# Minibinder designs against enterobactin synthase component D

The target was enterobactin synthase component D from an unclassified Asaia, and the sequence used may be a single domain of it. The site was the exposed edge of a β-sheet, flanked by two largely hydrophobic patches. All structures and changes in binding came from a computational model that assessed predicted interfaces, and none was measured.

Target sequence: MLGRYDANLGISASGAPVWPRGLVGTITHSRKMALAAGASARDYENIGIDTEIVGHIEDGILDLLFSKREIEFVESLPYPEQEKVKTALFCSKEAFFKAKTAMQKSFNSPNEIEIDVDISTKTFRSRVGDCTDDIGLYYFHGLHCVAFYLCKTQIHI

Starting minibinder, 75 residues: RERAVAPVGEVVFVVDDDGRLSARPRRPDDTVLSSSGPIIQVVGDDDDPDAPPLFPGVVIVVADKERKRARVYSR

A model of the two together, with the target as the first chain:
């Protein structure tokens, strides 16, 4: 246990881990789960990940988290799907936010990151700041939603 | 203590006894752990209903604290 001092990555001014050059990665936690993703910077410019328990988003704050279009979309769904998709929308915003570090100062609240989801494929896209080759996916692990947002590297070797 | 180690380049993702996930610099004696019990599992094609989506070149670690289980996925 005492040797863990030399095992930790540094922390940036934003609180994110400092990854070694050539590597991108992300870690997310809930009380019940932890997830990480890592890849070569030759393949991905960045990766964002987020997790949340389905049903933990309070109705009283929906206007702070979601746009009117997103709320209308959720309300169009059968009730059993509404909580899952509401959670997926939120996780998707957070994963996108984490992946798009250059844009983080441009956003003041989650409702500014408007997400479109495809429930049949569990894919998503951001209406602001996404790139053609970006990948947005979510899935469920038991009662958790987990969202990934991947920005592919546009470099040549 | 470190219960599971998943190398990605010069970093390892580490899951400890409490199910906490962190990252540290890779040491020369770190090994790629394969499925060897409930703590670490490399999952390819077993029917895992909880498996995440897989992305080329991405290593994913999922630590489930309630089941005391961590799984490593790669494609």
């Amino acid at each position: 246990m005492l040797g863990r001092y030399d095992a930790n990555l540094g922390i940036s001014a934003s609180g994110a881990p400092v990854w070694p050059r050539g590597l991108v990665g992300t870690i997310t936690h809930s009380r019940k789960m932890a997830l990480a993703a890592g890849a070569s910077a030759r393949d991905y410019e960045n990766i964002g990940i987020d997790t949340e328990i389905v049903g933990h988003i309070e109705d009283g704050i929906l206007d702070l988290l979601f746009s009117k279009r997103e709320i209308e979309f959720v309300e169009s769904l059968p009730y059993p799907e509404q909580e899952k998709v509401k959670t997926a929308l939120f996780c998707s915003k957070e994963a996108f936010f984490k992946a798009k570090t250059a844009m983080q100062k441009s956003f003041n609240s989650p409702n500014e990151i408007e997400i479109d989801v495809d429930i049949s494929t569990k894919t998503f896209r951001s209406r602001v700041g996404d790139c053609t080759d970006d990948i947005g996916l979510y899935y469920f692990h038991g009662l958790h939603c987990v969202a990934f947002y991947l920005c592919k590297t546009q470099i040549h070797i | 203590r470190e219960r599971a180690v998943a190398p990605v380049g010069e970093v390892v993702f580490v899951v400890d006894d409490d199910g906490r996930l962190s990252a540290r610099p890779r040491r020369p004696d770190d090994t790629v752990l394969s499925s060897s019990g409930p703590i670490i599992q490399v999952v390819g094609d077993d029917d895992d209903p909880d498996a995440p989506p897989l992305f080329p070149g991405v290593v994913i670690v999922v630590a489930d604290k309630e089941r005391k289980r961590a799984r490593v996925y790669s494609r």

Binder Val59, Val61 and Ala63 paired through their backbones with target Gly38, Ala36 and Ala34. On one flank, the binder's second and third strands covered a patch around target Trp19 and Ile27. On the other, a proline-rich binder loop lay across target Leu137, Tyr139 and Phe148. Each design added binder mutations to the current lead, initially the starting sequence.

## The sheet edge and the Trp19 patch

Design 1 introduced p.Val11Phe, where the valine had packed against target Leu9, Trp19, Pro20 and Leu23. The variant showed reduced predicted binding. Phenylalanine kept these partners except Leu9, and binder Phe13 lost target Ile27. The ring was probably too bulky to sit there without disturbing its neighbours.

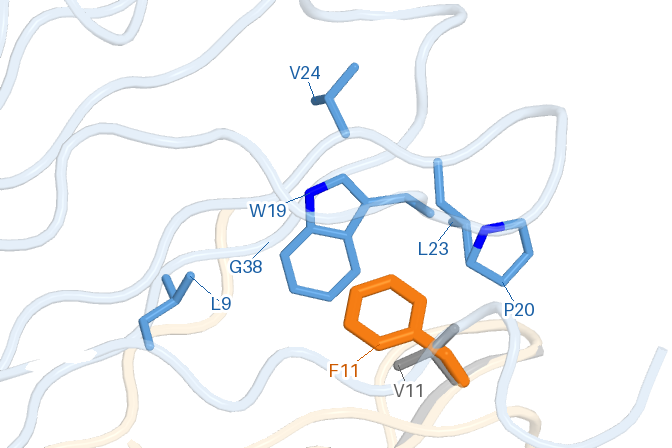
Position 11 in p.Val11Phe near target Leu9, Trp19, Pro20 and Leu23, with the old side chain gray, the new one orange and target residues blue. Only one of the repeated predictions is pictured each time, with dashes for its possible hydrogen bonds; only those that persist from model to model count as bonds in the text.

Design 2 combined p.Leu21Ile and p.Lys65Leu. Binder Leu21 had rested on target Ile27, Ala34, Leu35 and Ala36, with a backbone hydrogen bond to His29. Binder Lys65 had touched target Lys32 and Met33 and hydrogen-bonded to the backbones of Ser30 and Lys32. With both mutations, predicted binding held roughly steady, and the current lead stayed. Ile21 preserved the hydrophobic packing without the His29 bond, while Leu65 retained only Lys32. A new contact between binder Arg20 and target His29 may have offset the losses.

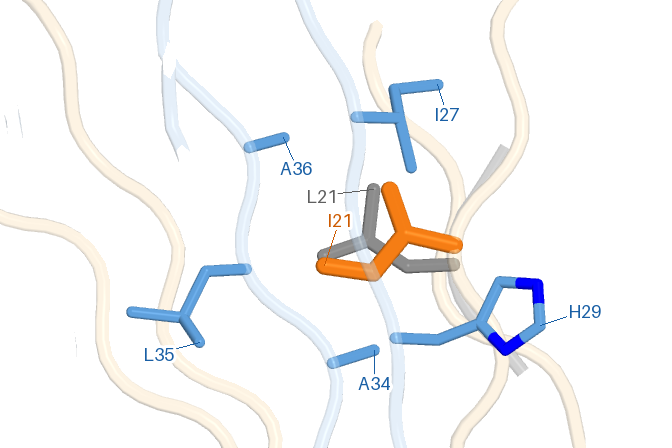
The p.Leu21Ile mutation beside target Ile27, His29, Ala34, Leu35 and Ala36.

Design 3 evaluated p.Val61Tyr, at a residue paired through its backbone with target Ala36. The result was modelled as a looser binder than the current lead. The pairing survived, but tyrosine added no target contact, and binder Val8 and Val11 lost packing. The larger side chain may have disturbed how the binder's strands sat together.

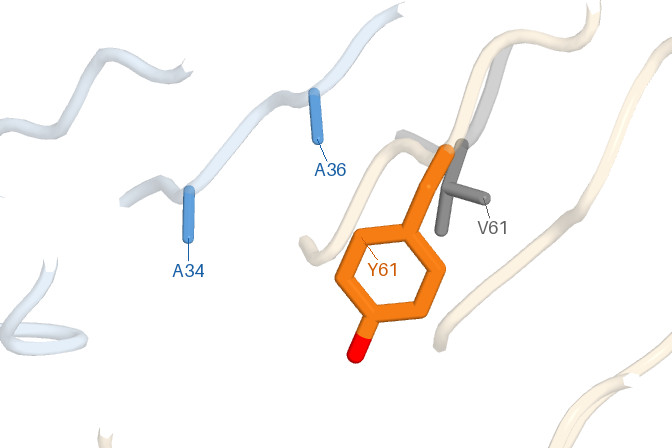
The p.Val61Tyr mutation with target Ala34 and Ala36.

Design 4 carried p.Phe13Ser and p.Val58Leu. Binder Phe13 had spanned target Trp19, Ile27, Ala36, Ala37 and Gly38, and binder Val58 had touched target Tyr44 and Ile47. This variant showed greatly reduced computed binding. The binder shifted, Ser13 found no stable partner, and Leu58 moved onto target Leu150. Removing the aromatic ring seemed the likelier cause, although this design could not separate the two mutations.

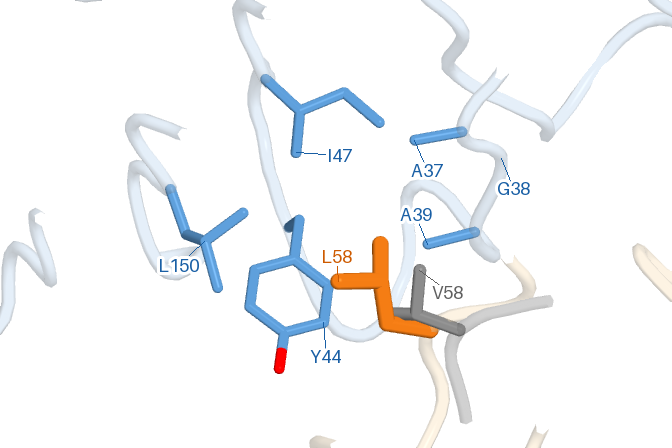
The p.Val58Leu mutation near target Tyr44, Ile47 and Leu150.

Design 5 paired p.Ile39Trp, in a loop without steady target contact, with p.Val62Ile, where valine had packed on target Leu35. With these, modelled binding stayed about level, and neither was kept. Trp39 made no lasting contact. Ile62 held Leu35 and reached target His141, while binder Ala63 lost its packing on target Ala34. A slightly larger aliphatic side chain appeared to be tolerated.

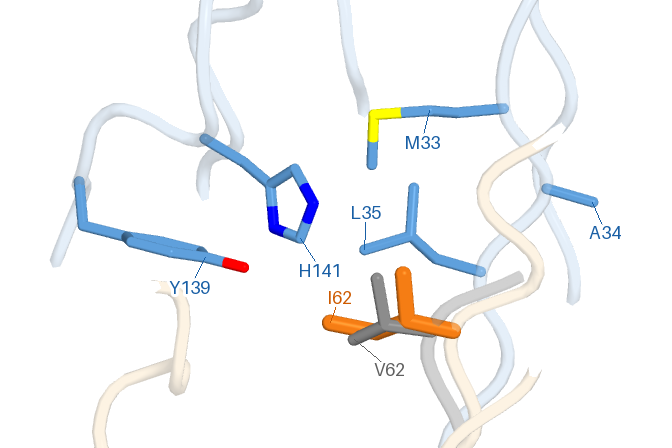
The p.Val62Ile mutation near target Leu35 and His141.

Design 6 tested p.Leu21Gln, replacing the leucine that lay on target Ile27 and Ala34 through Ala36. It was predicted to bind more loosely than the current lead. The binder changed position, and glutamine had no consistent contact. A polar amide was probably a poor match for a surface that had accepted both leucine and isoleucine.

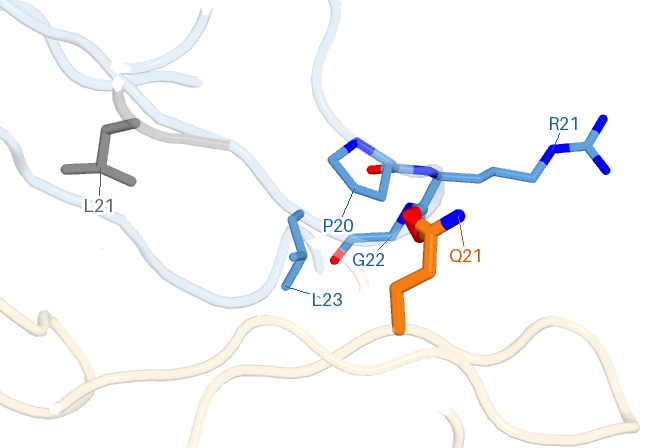
The p.Leu21Gln mutation near target Pro20, Arg21, Gly22 and Leu23, with the old binder laid onto the new pose.

Design 7 combined p.Glu2Asp, at a residue with no steady target contact, and p.Leu21Lys, at the same hydrophobic position. The variant showed much weaker predicted binding. The binder moved, leaving Lys21 against target Leu9 and Asp2 still unengaged. The cost of burying a charge was the likely explanation, in keeping with the glutamine result, though Asp2 was never tested alone.

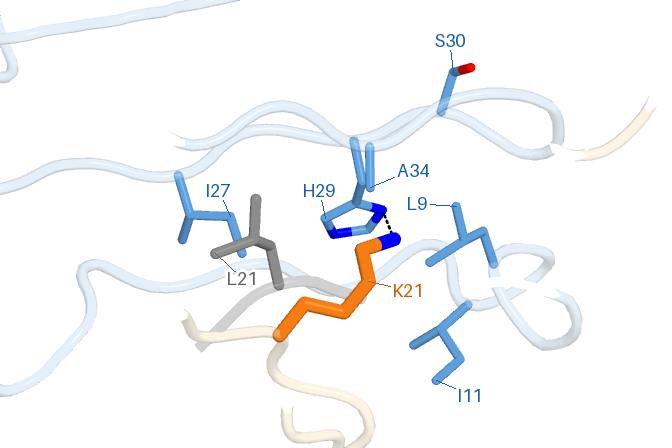
The p.Leu21Lys mutation near target Leu9, Ile27, His29 and Ala34, with the old binder laid onto the new pose.

## The binder's outer positions and the sheet edge

Design 8 introduced p.Ser36Asn in a loop and p.Gln41Val in the fourth strand. Neither original residue had steady contact with the target. With this pair, predicted binding improved, and the design became the current lead. The new side chains also stayed clear of the target. Elsewhere, binder Val8 gained target Ala39 and binder Asp50 gained a backbone hydrogen bond to target His141, while binder Leu21 and Pro25 lost some packing. Valine favors β-strands and may have steadied the fold, but the contacts did not explain the gain or assign it to either mutation.

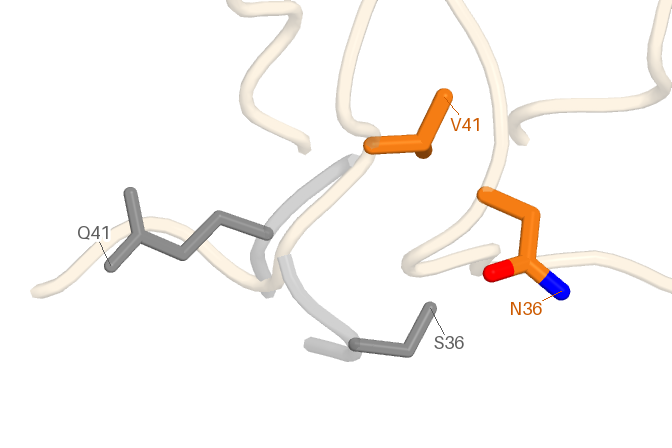
The p.Ser36Asn and p.Gln41Val mutations, with the old binder laid onto the new pose and no target residue close enough to draw.

Design 9 evaluated p.Ser22Val and p.Val62Tyr. Binder Ser22 had only grazed target Ile27, and binder Val62 had rested on target Leu35. The result was modelled as a far looser binder than the current lead. Val22 remained marginal, while Tyr62 added packing on target Met33 and His141 and a hydrogen bond to the latter. However, the binder shifted and its Pro52 left target Phe148. Tyrosine may have been too large where isoleucine had fitted, though Val22 could also have contributed.

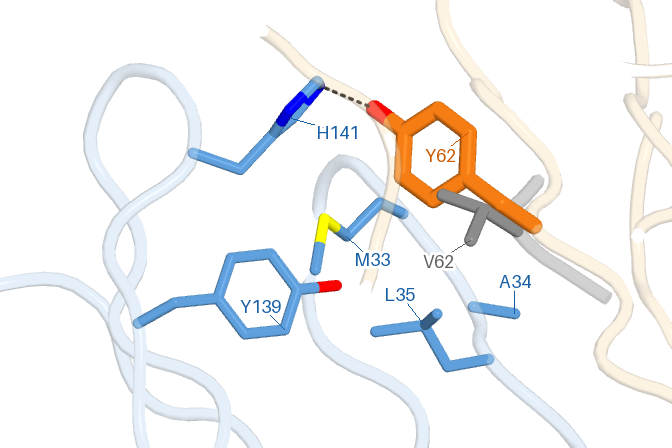
The p.Val62Tyr mutation beside target Met33, Leu35 and His141.

Design 10 made p.Leu33Pro, at a loop residue with no stable target contact. The variant showed improved computed binding and became the current lead, keeping Asn36 and Val41. Proline did not engage the target either. Binder Ala23 picked up target Leu9, and the backbone bond from binder Asp50 to target His141 disappeared. Proline restricts the backbone and may have settled the loop, but the contacts offered no clear explanation.

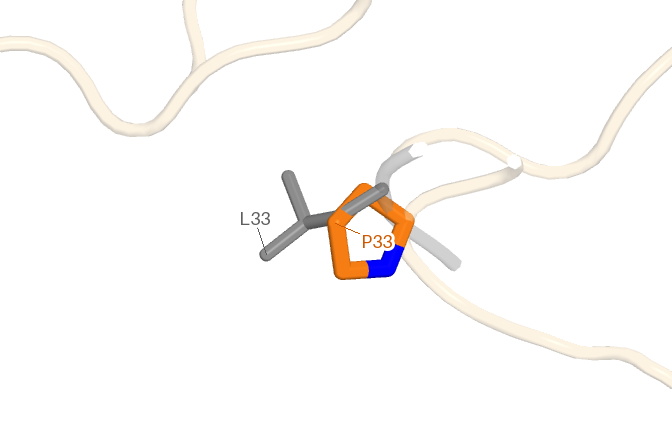
The p.Leu33Pro mutation, with no target residue close enough to draw.

Design 11 introduced p.Arg27Asn at another loop position lacking a steady partner. With it, predicted binding was essentially unchanged, and the mutation was not retained. Asparagine packed against target Tyr5, but this peripheral contact apparently added little.

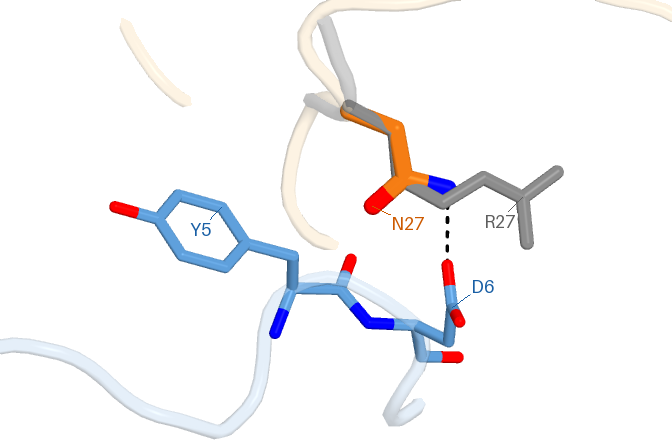
The p.Arg27Asn mutation near target Tyr5 and Asp6.

## The Phe148 patch and the ends of the interface

Design 12 tested p.Ile60Trp, where isoleucine had packed on target Phe148. It was expected from the model to bind more loosely than the current lead. Tryptophan kept Phe148 and reached target Ala37 and Ile49, but binder Pro52 lost Phe148 and binder Asp64 lost its hydrogen bond to target His141. The ring probably crowded a surface shared with the proline-rich loop.

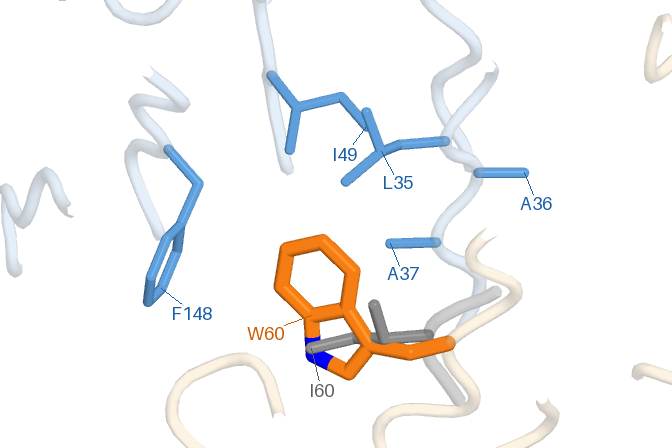
The p.Ile60Trp mutation among target Ala37, Ile49 and Phe148.

Design 13 changed the same Phe148-facing isoleucine with p.Ile60Tyr. This variant showed sharply reduced predicted binding. Tyrosine touched Phe148, but binder Pro53 and Phe55 no longer did, and the Asp64 bond was again lost. Both aromatics thus seemed to displace the loop. Tyrosine may have fared worse because it brought a hydroxyl into a nonpolar space without tryptophan's extra packing.

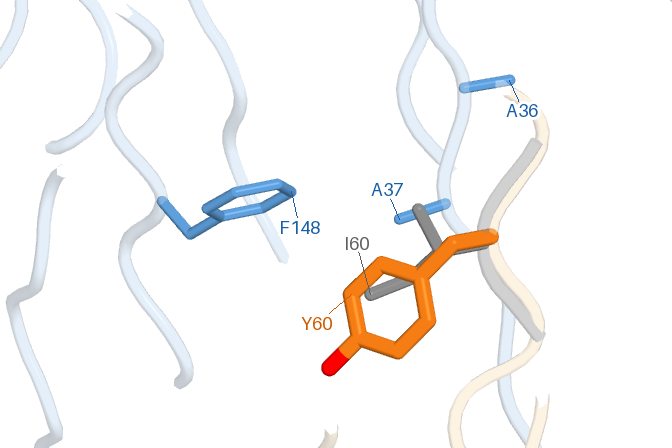
The p.Ile60Tyr mutation near target Ala36, Ala37 and Phe148.

Design 14 applied p.Lys65Leu alone. In the current lead, this lysine packed and paired with target Lys32 and hydrogen-bonded to the backbone of target Arg31. With leucine, modelled binding weakened. The Lys32 contacts remained but the Arg31 bond went, as expected of a side chain unable to donate one. The neutral result in design 2 suggested that the cost depended on context, since that design had a different parent and also carried Ile21.

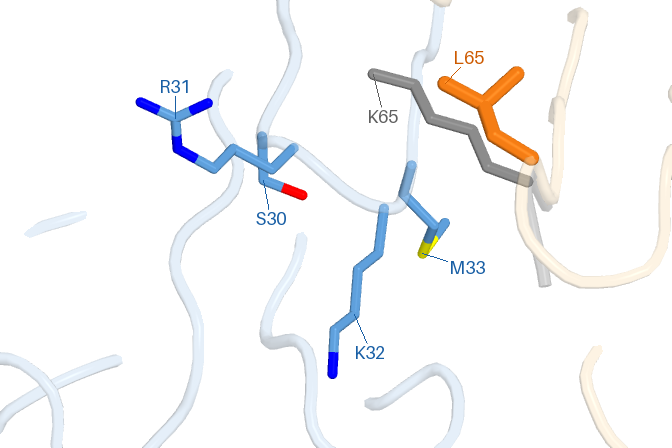
The p.Lys65Leu mutation beside target Ser30, Arg31, Lys32 and Met33.

Design 15 evaluated p.Arg24Tyr, at a strand residue that had only brushed target Asn8 and Leu9. The result was predicted to be a much looser binder than the current lead. The binder repositioned, tyrosine lay near target Arg4 and Tyr5 with little contact, and binder Phe13 lost target Ile27, Ala37 and Gly38. That lost packing could account for the drop, but arginine's faint contacts did not explain the movement.

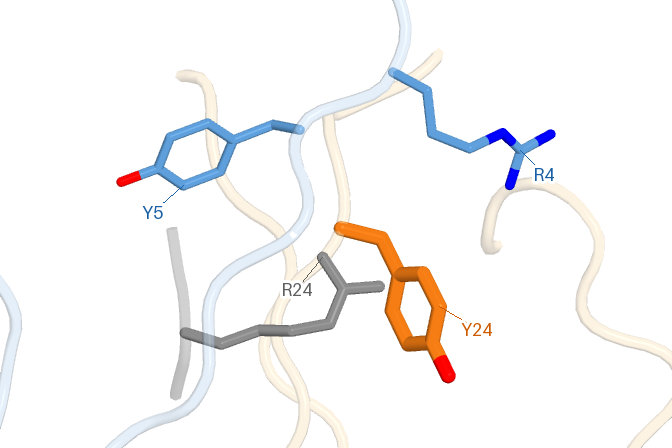
The p.Arg24Tyr mutation near target Arg4 and Tyr5, with the old binder laid onto the new pose.

## The aromatic contacts and the Lys32 loop

Design 16 made p.Phe13Ser alone, replacing the ring that bridged target Trp19, Ile27 and Ala36 through Gly38. The variant showed greatly reduced computed binding. Serine had no stable contact, the binder shifted, and its Val8 and Val11 lost packing too. This mutation was therefore sufficient for a drop like that in design 4, probably because a small polar residue could not fill the hydrophobic space.

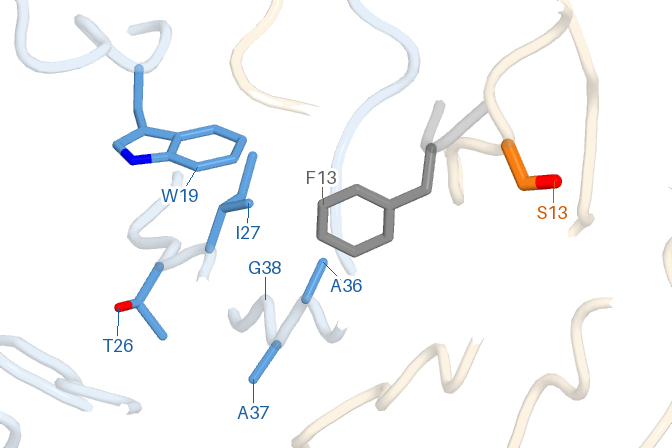
The p.Phe13Ser mutation with target Trp19, Ile27, Ala36, Ala37 and Gly38.

Design 17 introduced p.Phe55Tyr, where phenylalanine had sat against target Ile135, Leu137, Phe148 and Leu150. With this mutation, predicted binding weakened severely. Tyrosine hydrogen-bonded to target Lys152 but left Leu137 and Phe148, and the binder's position changed. Satisfying the hydroxyl may have drawn the ring out of its hydrophobic seat.

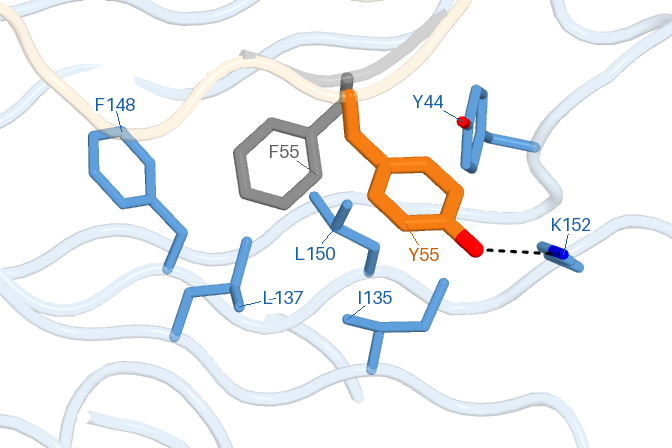
The p.Phe55Tyr mutation near target Ile135, Leu137, Phe148, Leu150 and Lys152.

Design 18 combined p.Arg27Asn, at the unengaged loop position, with p.Lys65Asp, at the lysine bonded to the backbones of target Arg31 and Lys32. It was modelled as a far looser binder than the current lead. Asn27 had no steady contact, and Asp65 scarcely reached Lys32. Binder Glu66 also lost its packing on target Lys32, and binder Leu21 its bond to target His29. Because Asn27 alone had been neutral, Asp65 was the likelier cause. Like leucine, aspartate could not donate a side-chain bond to the backbone, and its charge may have been repelled by neighbouring binder Asp64 and Glu66.

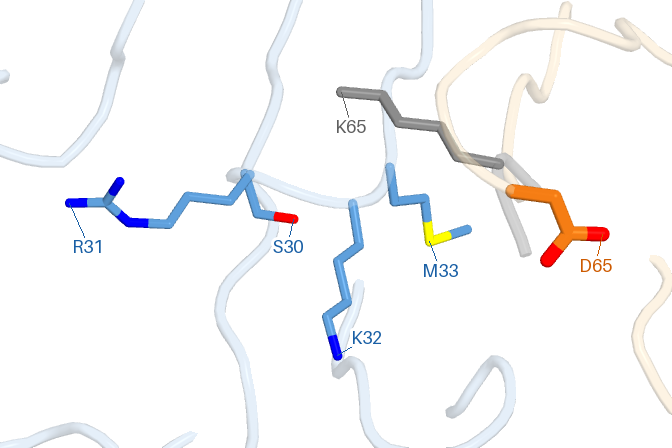
The p.Lys65Asp mutation near target Ser30, Arg31, Lys32 and Met33.

## The complex as a whole

Design 10 was the best overall, carrying p.Leu33Pro, p.Ser36Asn and p.Gln41Val. It had a confidently modelled interface and was predicted to bind better than the starting minibinder.

Final sequence: RERAVAPVGEVVFVVDDDGRLSARPRRPDDTVPSSNGPIIVVVGDDDDPDAPPLFPGVVIVVADKERKRARVYSR

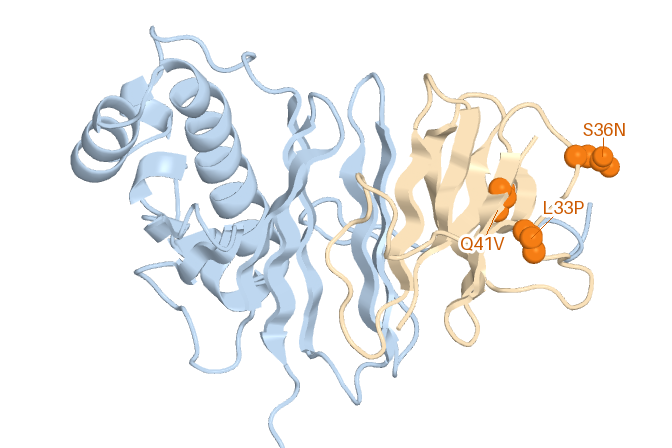
The whole final complex, with the target pale blue, the binder pale orange and the side chains of p.Leu33Pro, p.Ser36Asn and p.Gln41Val as orange spheres.

## What the predictions favored

The predictions favored a binder strand paired with target Ala34, Ala36 and Gly38, with hydrophobic packing on both flanks. Along that strand, compact branched side chains suited binder positions 60 to 62, and every design placing an aromatic there lost predicted binding.

Around target Trp19 and Ile27, the preferred binder residues were a small aliphatic at 11, phenylalanine at 13, and leucine or possibly isoleucine at 21. Around target Phe148, they were an unmodified phenylalanine ring at 55, with Pro52 and Pro53 left undisturbed. At the end of the paired strand, binder Lys65 was favored for reaching the target backbone, alongside the salt bridge from binder Glu66 to target Lys32.

The changes to avoid were polar or charged groups on either hydrophobic patch, extra bulk that displaced neighbours, aspartate at binder position 65 and tyrosine at 24. New contacts often came at the expense of existing ones. The predicted gains arose at positions with no steady target contact, which suggested keeping the interface side chains and refining the fold that supports them.